# Fitting a helical minibinder to a KOW domain-containing protein

The surface this binder covers is a patch of short strands, rich in nonpolar side chains and bordered by loops that carry a tryptophan and several lysines and arginines. It belongs to our target, a KOW domain-containing protein from Lentisphaerota. The binder is a three-helix protein of 85 residues.

Target sequence: MQTKYHVKKGDSVTVLSGNWKGEEAKILAVLKKKDRVVLELKNLTQEKQDKLGRRTVRKSNTHPNGGLVERAVSTHVSNVAKKAE

Starting binder sequence: SDEDEAELERLRRFMKRRIRERLVAAGFSEREVRRYEARFDRVFDKLKEAILSGASEKYPYKVNLMLIDVGEEIRRAVREKLAAQ

Modelled complex:
């Protein structure tokens, strides 16, 4: 069956709209009946870190070993665009 | 739908394998690994429910915070384990 989407599992994408606008992510799953994707966010912008950050994002910013924890989020497939390589 | 649920279950297995690999590489016992896997499963059930019900459209932060908390807990546990060696 041909996919009807501009993206597929494994693609690196930029989120163009929605709650996660401006984030870069990797597609973990495509939910064809819901027209959604599940993303692993590569990082969180400072704006989103502040919005999410009461428990985790602030600690990540000061974490000695660096890095954010893995973040799986769901968004509509139309909100993402495949990154140019 | 049955298709999207199956894809989410494939995603669950994929993420659990990654969690197990990280914990095993850090030297956790099989009992400890299974404990973290069970915690991940409880959180993943919430993600699955939110996506399939459509609730994630309105309250994406709640589900993300639960996943962030599990990821941070595992990262902290790995860090502490390695530091004790």

At the outset, the binder's first helix lies against target Leu28, Leu31 and Val38, its second touches target Leu31 and Ser74, and its third runs past target Trp20, Leu52, Ala72 and Val73.

Every structure and binding outcome here is predicted, and none is measured. Each design makes one or two substitutions in the reference, the best binder so far, and replaces it only if predicted to be better.

## Tyr61Trp

Binder Tyr61, on the third helix, rests against target Trp20, Lys51 and Leu52. According to the structural model, Tyr61Trp decreases binding, so we keep the starting reference.

The tryptophan gives up all three partners and touches only target Asn19. Its larger ring probably cannot settle where the tyrosine sits.

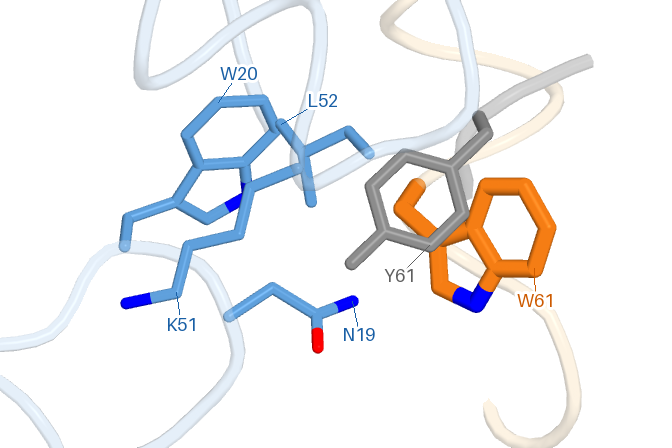
Tyr61Trp beside target Asn19, Trp20, Lys51 and Leu52, with the old side chain gray, the new one orange and target residues blue. Each close-up shows one of several predicted models, with close polar atoms joined by dashes; the text goes by what most predictions agree on, which may be fewer bonds.

## Asn64Asp

Binder Asn64, a turn further along, lies against target Trp20 and Val73. Swap in aspartate and the design is predicted to be a stronger binder. It becomes the reference.

Asp64 keeps both contacts and adds hydrogen bonds to target Trp20 and the backbone of target Ser74. Aspartate has nearly the shape of asparagine but offers two acceptor oxygens, which likely suit the NH donors here. Binder Met15, Ile19 and Leu65 also gain contacts, with target Ala72, Glu70 and Trp20 respectively.

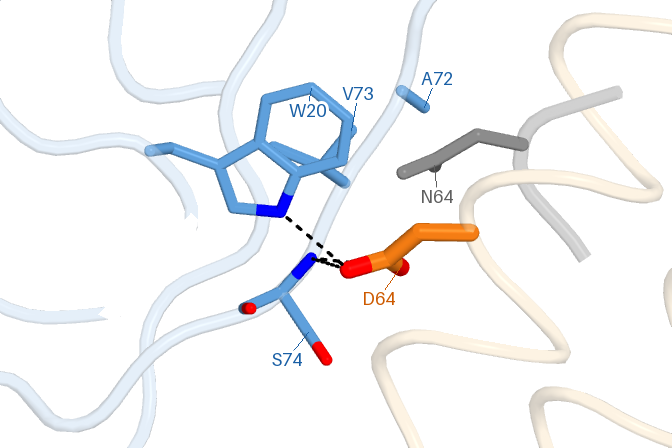
Asn64Asp with target Trp20, Ala72, Val73 and Ser74.

## Tyr61Arg

In the new reference, binder Tyr61 sits against target Asn19 and Trp20. The predicted interface with Tyr61Arg is worse, and the substitution is dropped.

Arginine touches target Leu52 instead, while binder Leu65 loses target Trp20 and Leu52. In this setting, the tyrosine ring may help hold the local packing together.

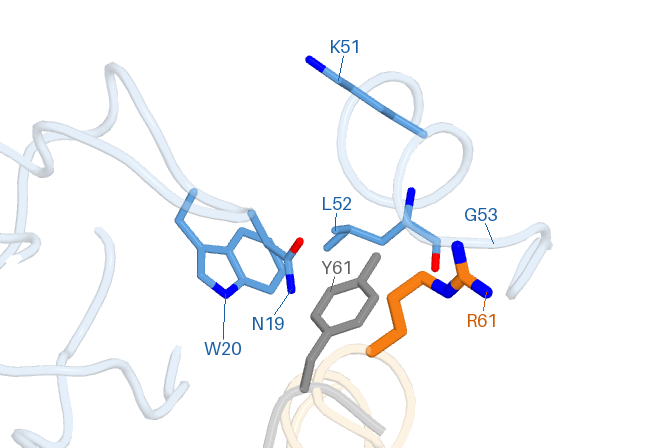
Tyr61Arg among target Asn19, Trp20, Lys51 and Leu52.

## Leu47Met

Binder Leu47, on the second helix, only grazes target Ser74. Our calculations indicate that Leu47Met is about neutral toward complex formation, so the reference stands.

Methionine makes no lasting target contact. A few contacts appear elsewhere without evident benefit, and this position probably contributes little.

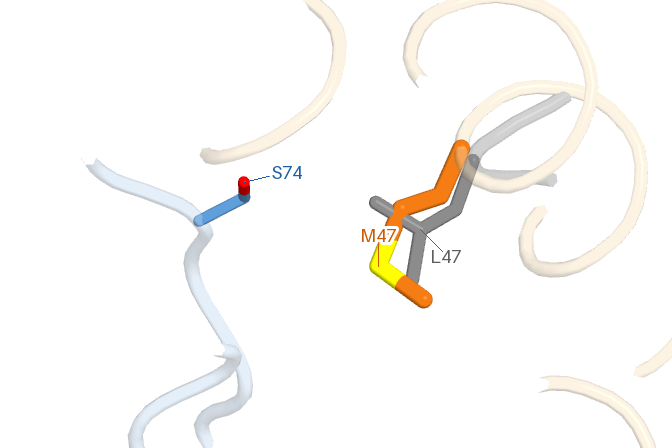
Leu47Met near target Ser74.

## Glu3Leu

Near the start of the first helix, binder Glu3 brushes target Lys33. In the model, Glu3Leu leaves binding essentially unaffected and is not kept.

Leucine brushes the same lysine just as lightly. Opposite charges can be neighbors without forming a useful pair, which seems to be the case for this glutamate.

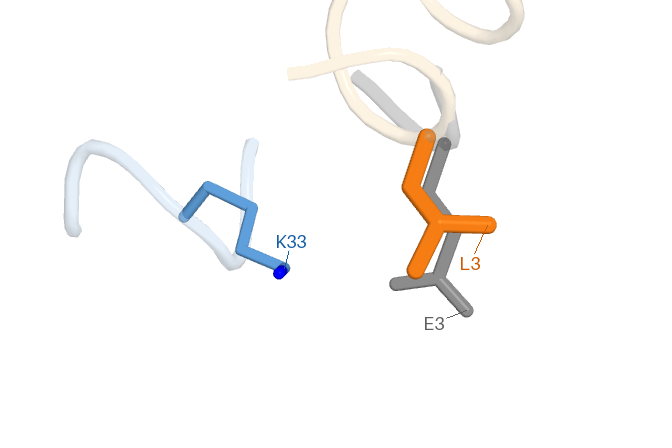
Glu3Leu beside target Lys33.

## Tyr61Arg and Glu72Ala

Binder Tyr61 contacts target Asn19 and Trp20, while binder Glu72, further along the third helix, forms a salt bridge with target Arg71. Make both substitutions and the expected result is a weaker binder, so neither is retained.

Arg61 again moves to target Leu52, and Ala72 cannot make the salt bridge. Since Tyr61Arg is unfavorable alone, we cannot tell what the bridge itself is worth.

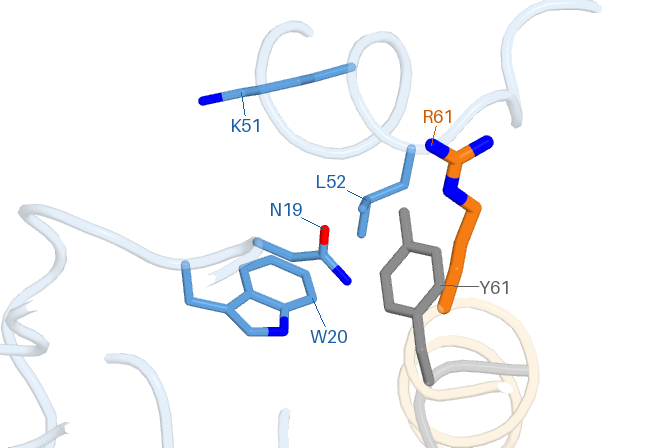
Tyr61Arg with target Asn19, Trp20, Lys51 and Leu52.

## Leu67Trp

Binder Leu67, on the third helix, meets target Ala72. With Leu67Trp, the computed interface is far worse than that of the reference, which stays.

Tryptophan still touches that alanine, but binder Met15 no longer does, and binder Leu65 loses target Trp20. The bulky ring probably pushes the binder out of its close fit.

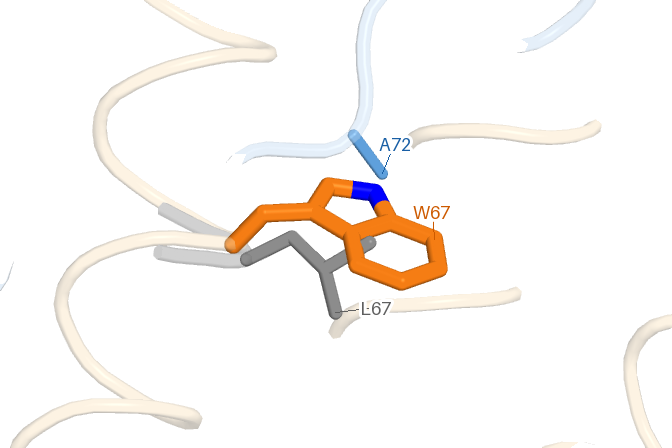
Leu67Trp at target Ala72, with the old binder superimposed on the new pose.

## Gly71Lys

Binder Gly71, another turn along, makes only glancing contact with target Glu70. The calculations indicate that Gly71Lys strongly disfavors complex formation, and it is discarded.

The model finds no reliable placement for this binder, so there are no new contacts to read. A lysine near a glutamate looks attractive, but there may be no room for a long side chain, and target Arg71 could repel it.

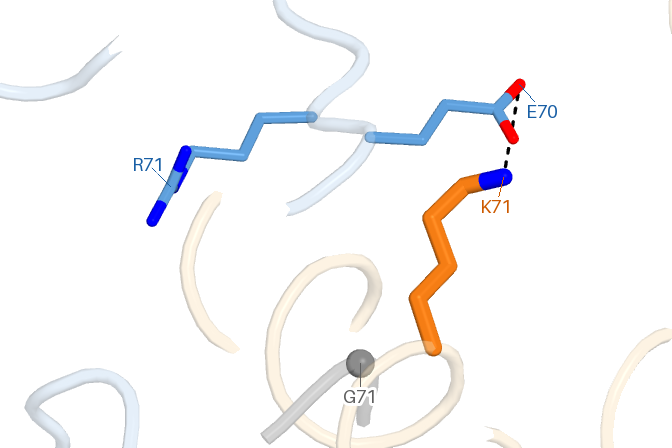
Gly71Lys with target Glu70 and Arg71.

## Glu3Asp

We return to binder Glu3 and its faint contact with target Lys33. According to the model, Glu3Asp makes little difference to binding, and the reference is unchanged.

The shorter acid has no persistent target partner. With leucine also tolerated, neither charge nor length seems important here.

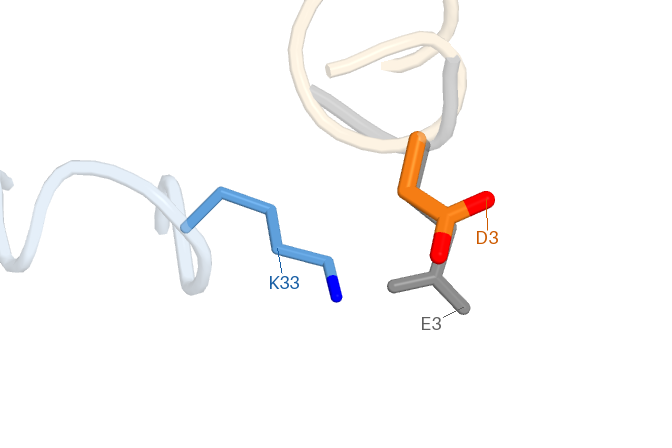
Glu3Asp near target Lys33.

## Tyr61Ser and Asp64His

Binder Tyr61 lies on target Asn19 and Trp20, and binder Asp64 hydrogen-bonds to target Trp20 and the Ser74 backbone. Put in serine and histidine, respectively, and we get a weaker predicted binder, which is set aside.

Ser61 touches only target Leu52. His64 keeps its packing and the backbone bond but loses the bond to target Trp20, and binder Leu65 and Ile68 lose that tryptophan too. This general retreat from it is a plausible cause, though we cannot divide the blame between the substitutions.

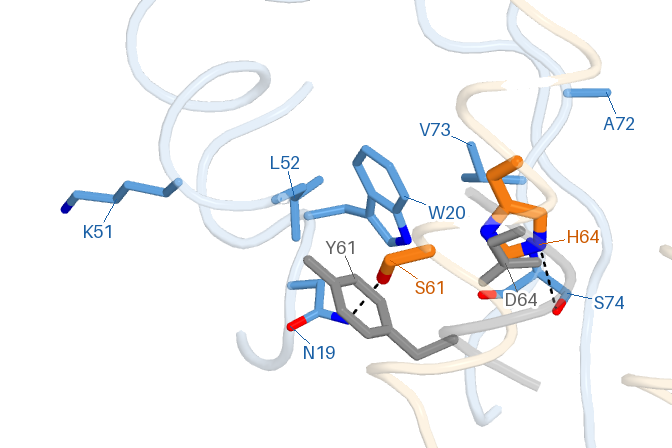
Tyr61Ser and Asp64His with target Asn19, Trp20, Leu52, Val73 and Ser74.

## Ile51Tyr

Binder Ile51, on the second helix, nestles against target Leu31 and Lys34. The modelled interface for Ile51Tyr is worse than that of the reference, so isoleucine stays.

Tyrosine keeps target Leu31, reaches Val38 and Ser74, and hydrogen-bonds to the Ser74 backbone, while leaving Lys34. These gains do not explain the result. The larger ring may disturb neighboring packing, since binder Leu65 loses target Trp20.

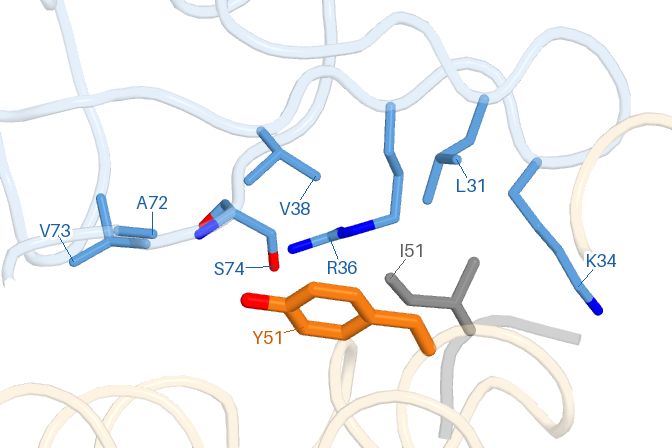
Ile51Tyr among target Leu31, Lys34, Val38 and Ser74.

## Arg22Gln

Binder Arg22, on the first helix, forms a salt bridge with target Glu70. Our calculations find Arg22Gln roughly neutral for binding, and it is not carried forward.

Glutamine merely skims target Val69, and binder Ile19 also loses target Glu70. The bridge appears dispensable, perhaps because water competes well for charges at the rim of an interface.

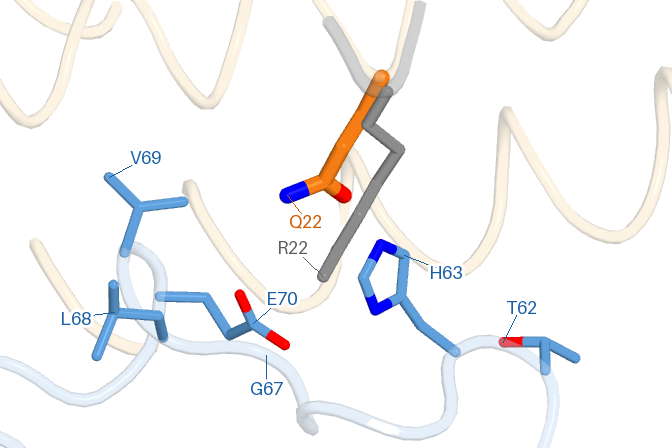
Arg22Gln near target Gly67, Leu68, Val69 and Glu70.

## Phe14Met and Ile19Ser

On the first helix, binder Phe14 contacts target Val69 and binder Ile19 contacts target Glu70. According to the model, Phe14Met with Ile19Ser leaves binding much as it is, so the reference holds.

Met14 lightly touches target Leu28 and Val69, and Ser19 has no steady partner. Binder Arg75 picks up a salt bridge with target Glu70. Either the lost packing matters little, or the new pairing offsets it.

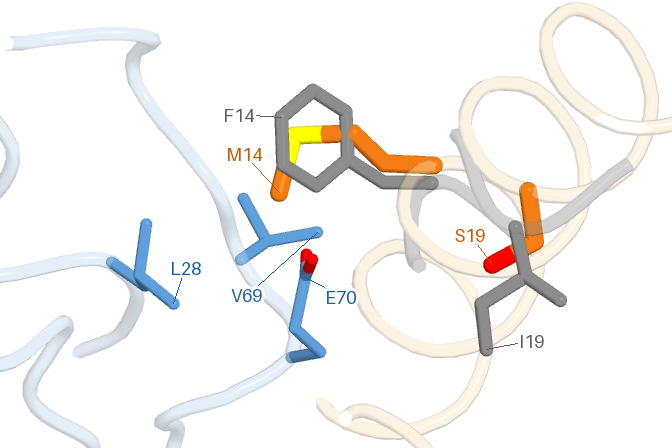
Phe14Met and Ile19Ser with target Leu28, Val69 and Glu70.

## Leu11Phe and Tyr61Glu

Binder Leu11, on the first helix, fits against target Leu28 and Val38, and binder Tyr61 against target Asn19 and Trp20. Introduce Leu11Phe and Tyr61Glu together and the binder is predicted to be much weaker. Neither is kept.

Phe11 retains both partners and adds target Ala72, while Glu61 touches only target Asn19. Crowding on the strands, loss of ring packing on target Trp20, or both could be responsible.

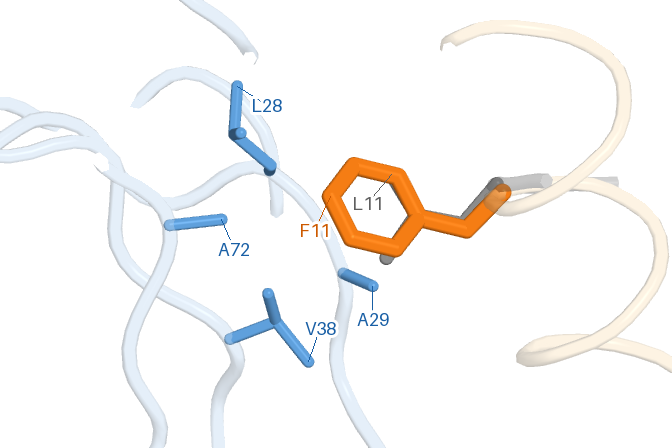
Leu11Phe with target Leu28, Ala29, Val38 and Ala72.

## Pro60His and Leu65Ile

On the third helix, binder Pro60 is in marginal contact with target Arg36 and Ser74, and binder Leu65 lies against target Trp20 and Leu52. The predicted interface with Pro60His and Leu65Ile is better, and this design becomes the reference.

His60 leans on target Arg36 and hydrogen-bonds to target Ser74, something proline's side chain cannot do. Ile65 keeps both partners and adds target Arg55. Binder Glu57 gains a salt bridge with target Arg36 and a backbone hydrogen bond to target Asn19. This richer network likely explains the gain, which belongs to the pair.

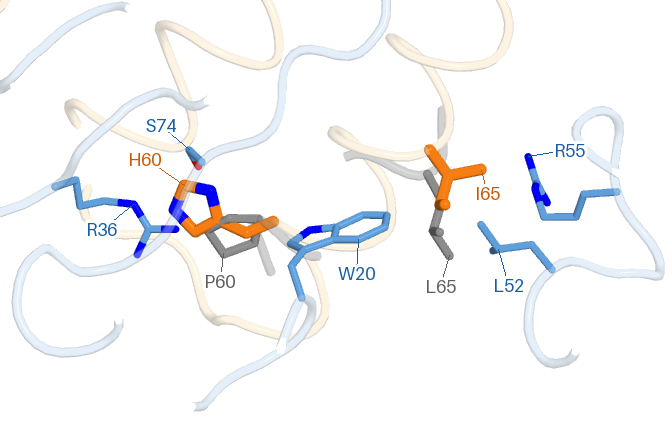
Pro60His and Leu65Ile with target Trp20, Arg36, Leu52, Arg55 and Ser74.

## Arg22Gln and Tyr61Arg

Binder Arg22 now rests on target Leu68, and binder Tyr61 still on target Asn19 and Trp20. The calculations indicate that Arg22Gln with Tyr61Arg is about neutral toward complex formation, so we keep the reference.

Gln22 grazes target Gly67 and Val69. Arg61 holds only target Asn19, and binder Ile65 loses target Trp20. The contacts do not explain why arginine is now tolerated. The network around binder His60 may make the tyrosine less necessary, though Gln22 could also play a part.

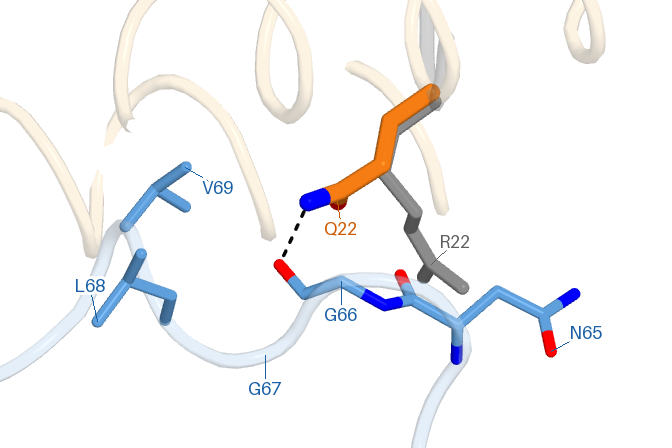
Arg22Gln beside target Gly67, Leu68 and Val69.

## Arg18Gln and Ile65Leu

Binder Arg18, on the first helix, just reaches target Gly67, and binder Ile65 contacts target Trp20, Leu52 and Arg55. In the model, Arg18Gln with Ile65Leu leaves binding about the same, and neither is adopted.

Gln18 hydrogen-bonds to the backbone of target Gly67, and Leu65 keeps all three partners. This hints that His60 drives the earlier gain, although the accompanying glutamine prevents a clean test.

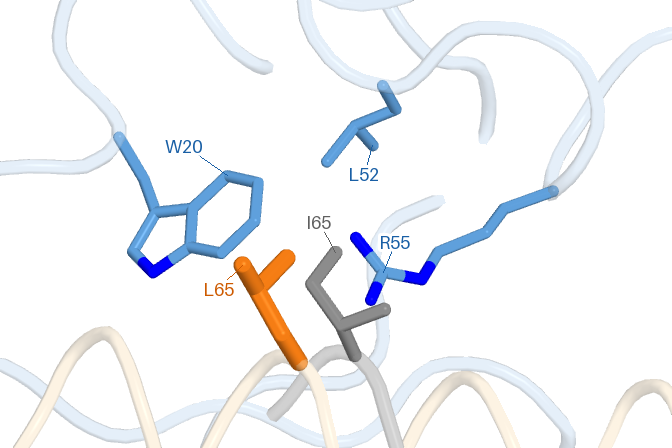
Ile65Leu with target Trp20, Leu52 and Arg55.

## The resulting binder

The best design carries Pro60His, Asn64Asp and Leu65Ile, all on the third helix. It is predicted to bind far better than the starting design, with a confidently modelled interface.

Final binder sequence: SDEDEAELERLRRFMKRRIRERLVAAGFSEREVRRYEARFDRVFDKLKEAILSGASEKYHYKVDIMLIDVGEEIRRAVREKLAAQ

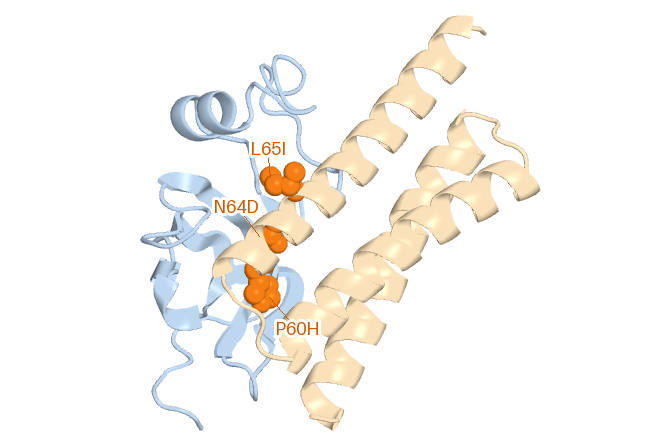
The whole complex, with the target pale blue, the binder pale orange and the side chains that differ from the start as orange spheres.

## What this target wants from a binder

The predictions favor a third helix that combines hydrogen bonding with snug packing around target Trp20 and Ser74. The clearest preference is for aspartate at binder position 64, where it bonds to both. Histidine at 60 appears to complement it, and isoleucine or leucine at 65 covers target Trp20 and Leu52. Tyrosine is the safest choice at 61, although arginine is tolerated in one later combination.

Over the target's strands, the predictions favor keeping medium-sized aliphatic side chains at binder positions 11, 51 and 67, and glycine at 71. Avoid tryptophan at 61 or 67, tyrosine at 51 and lysine at 71. Phenylalanine at 11 is suspect but untested alone.

Around this core, binder Asp4 bonds to the backbone of target Lys32 to Lys34, and binder Glu7, Glu57, Asp69 and Glu72 pair with target Lys9, Arg36, Arg55 and Arg71, respectively. These acids suit the basic rim, though none is tested in isolation. Binder positions 3, 14, 18, 19, 22 and 47 accept the substitutions tried with little predicted effect. Overall, the predictions favor well-placed hydrogen-bonding groups at the center of the site over added bulk.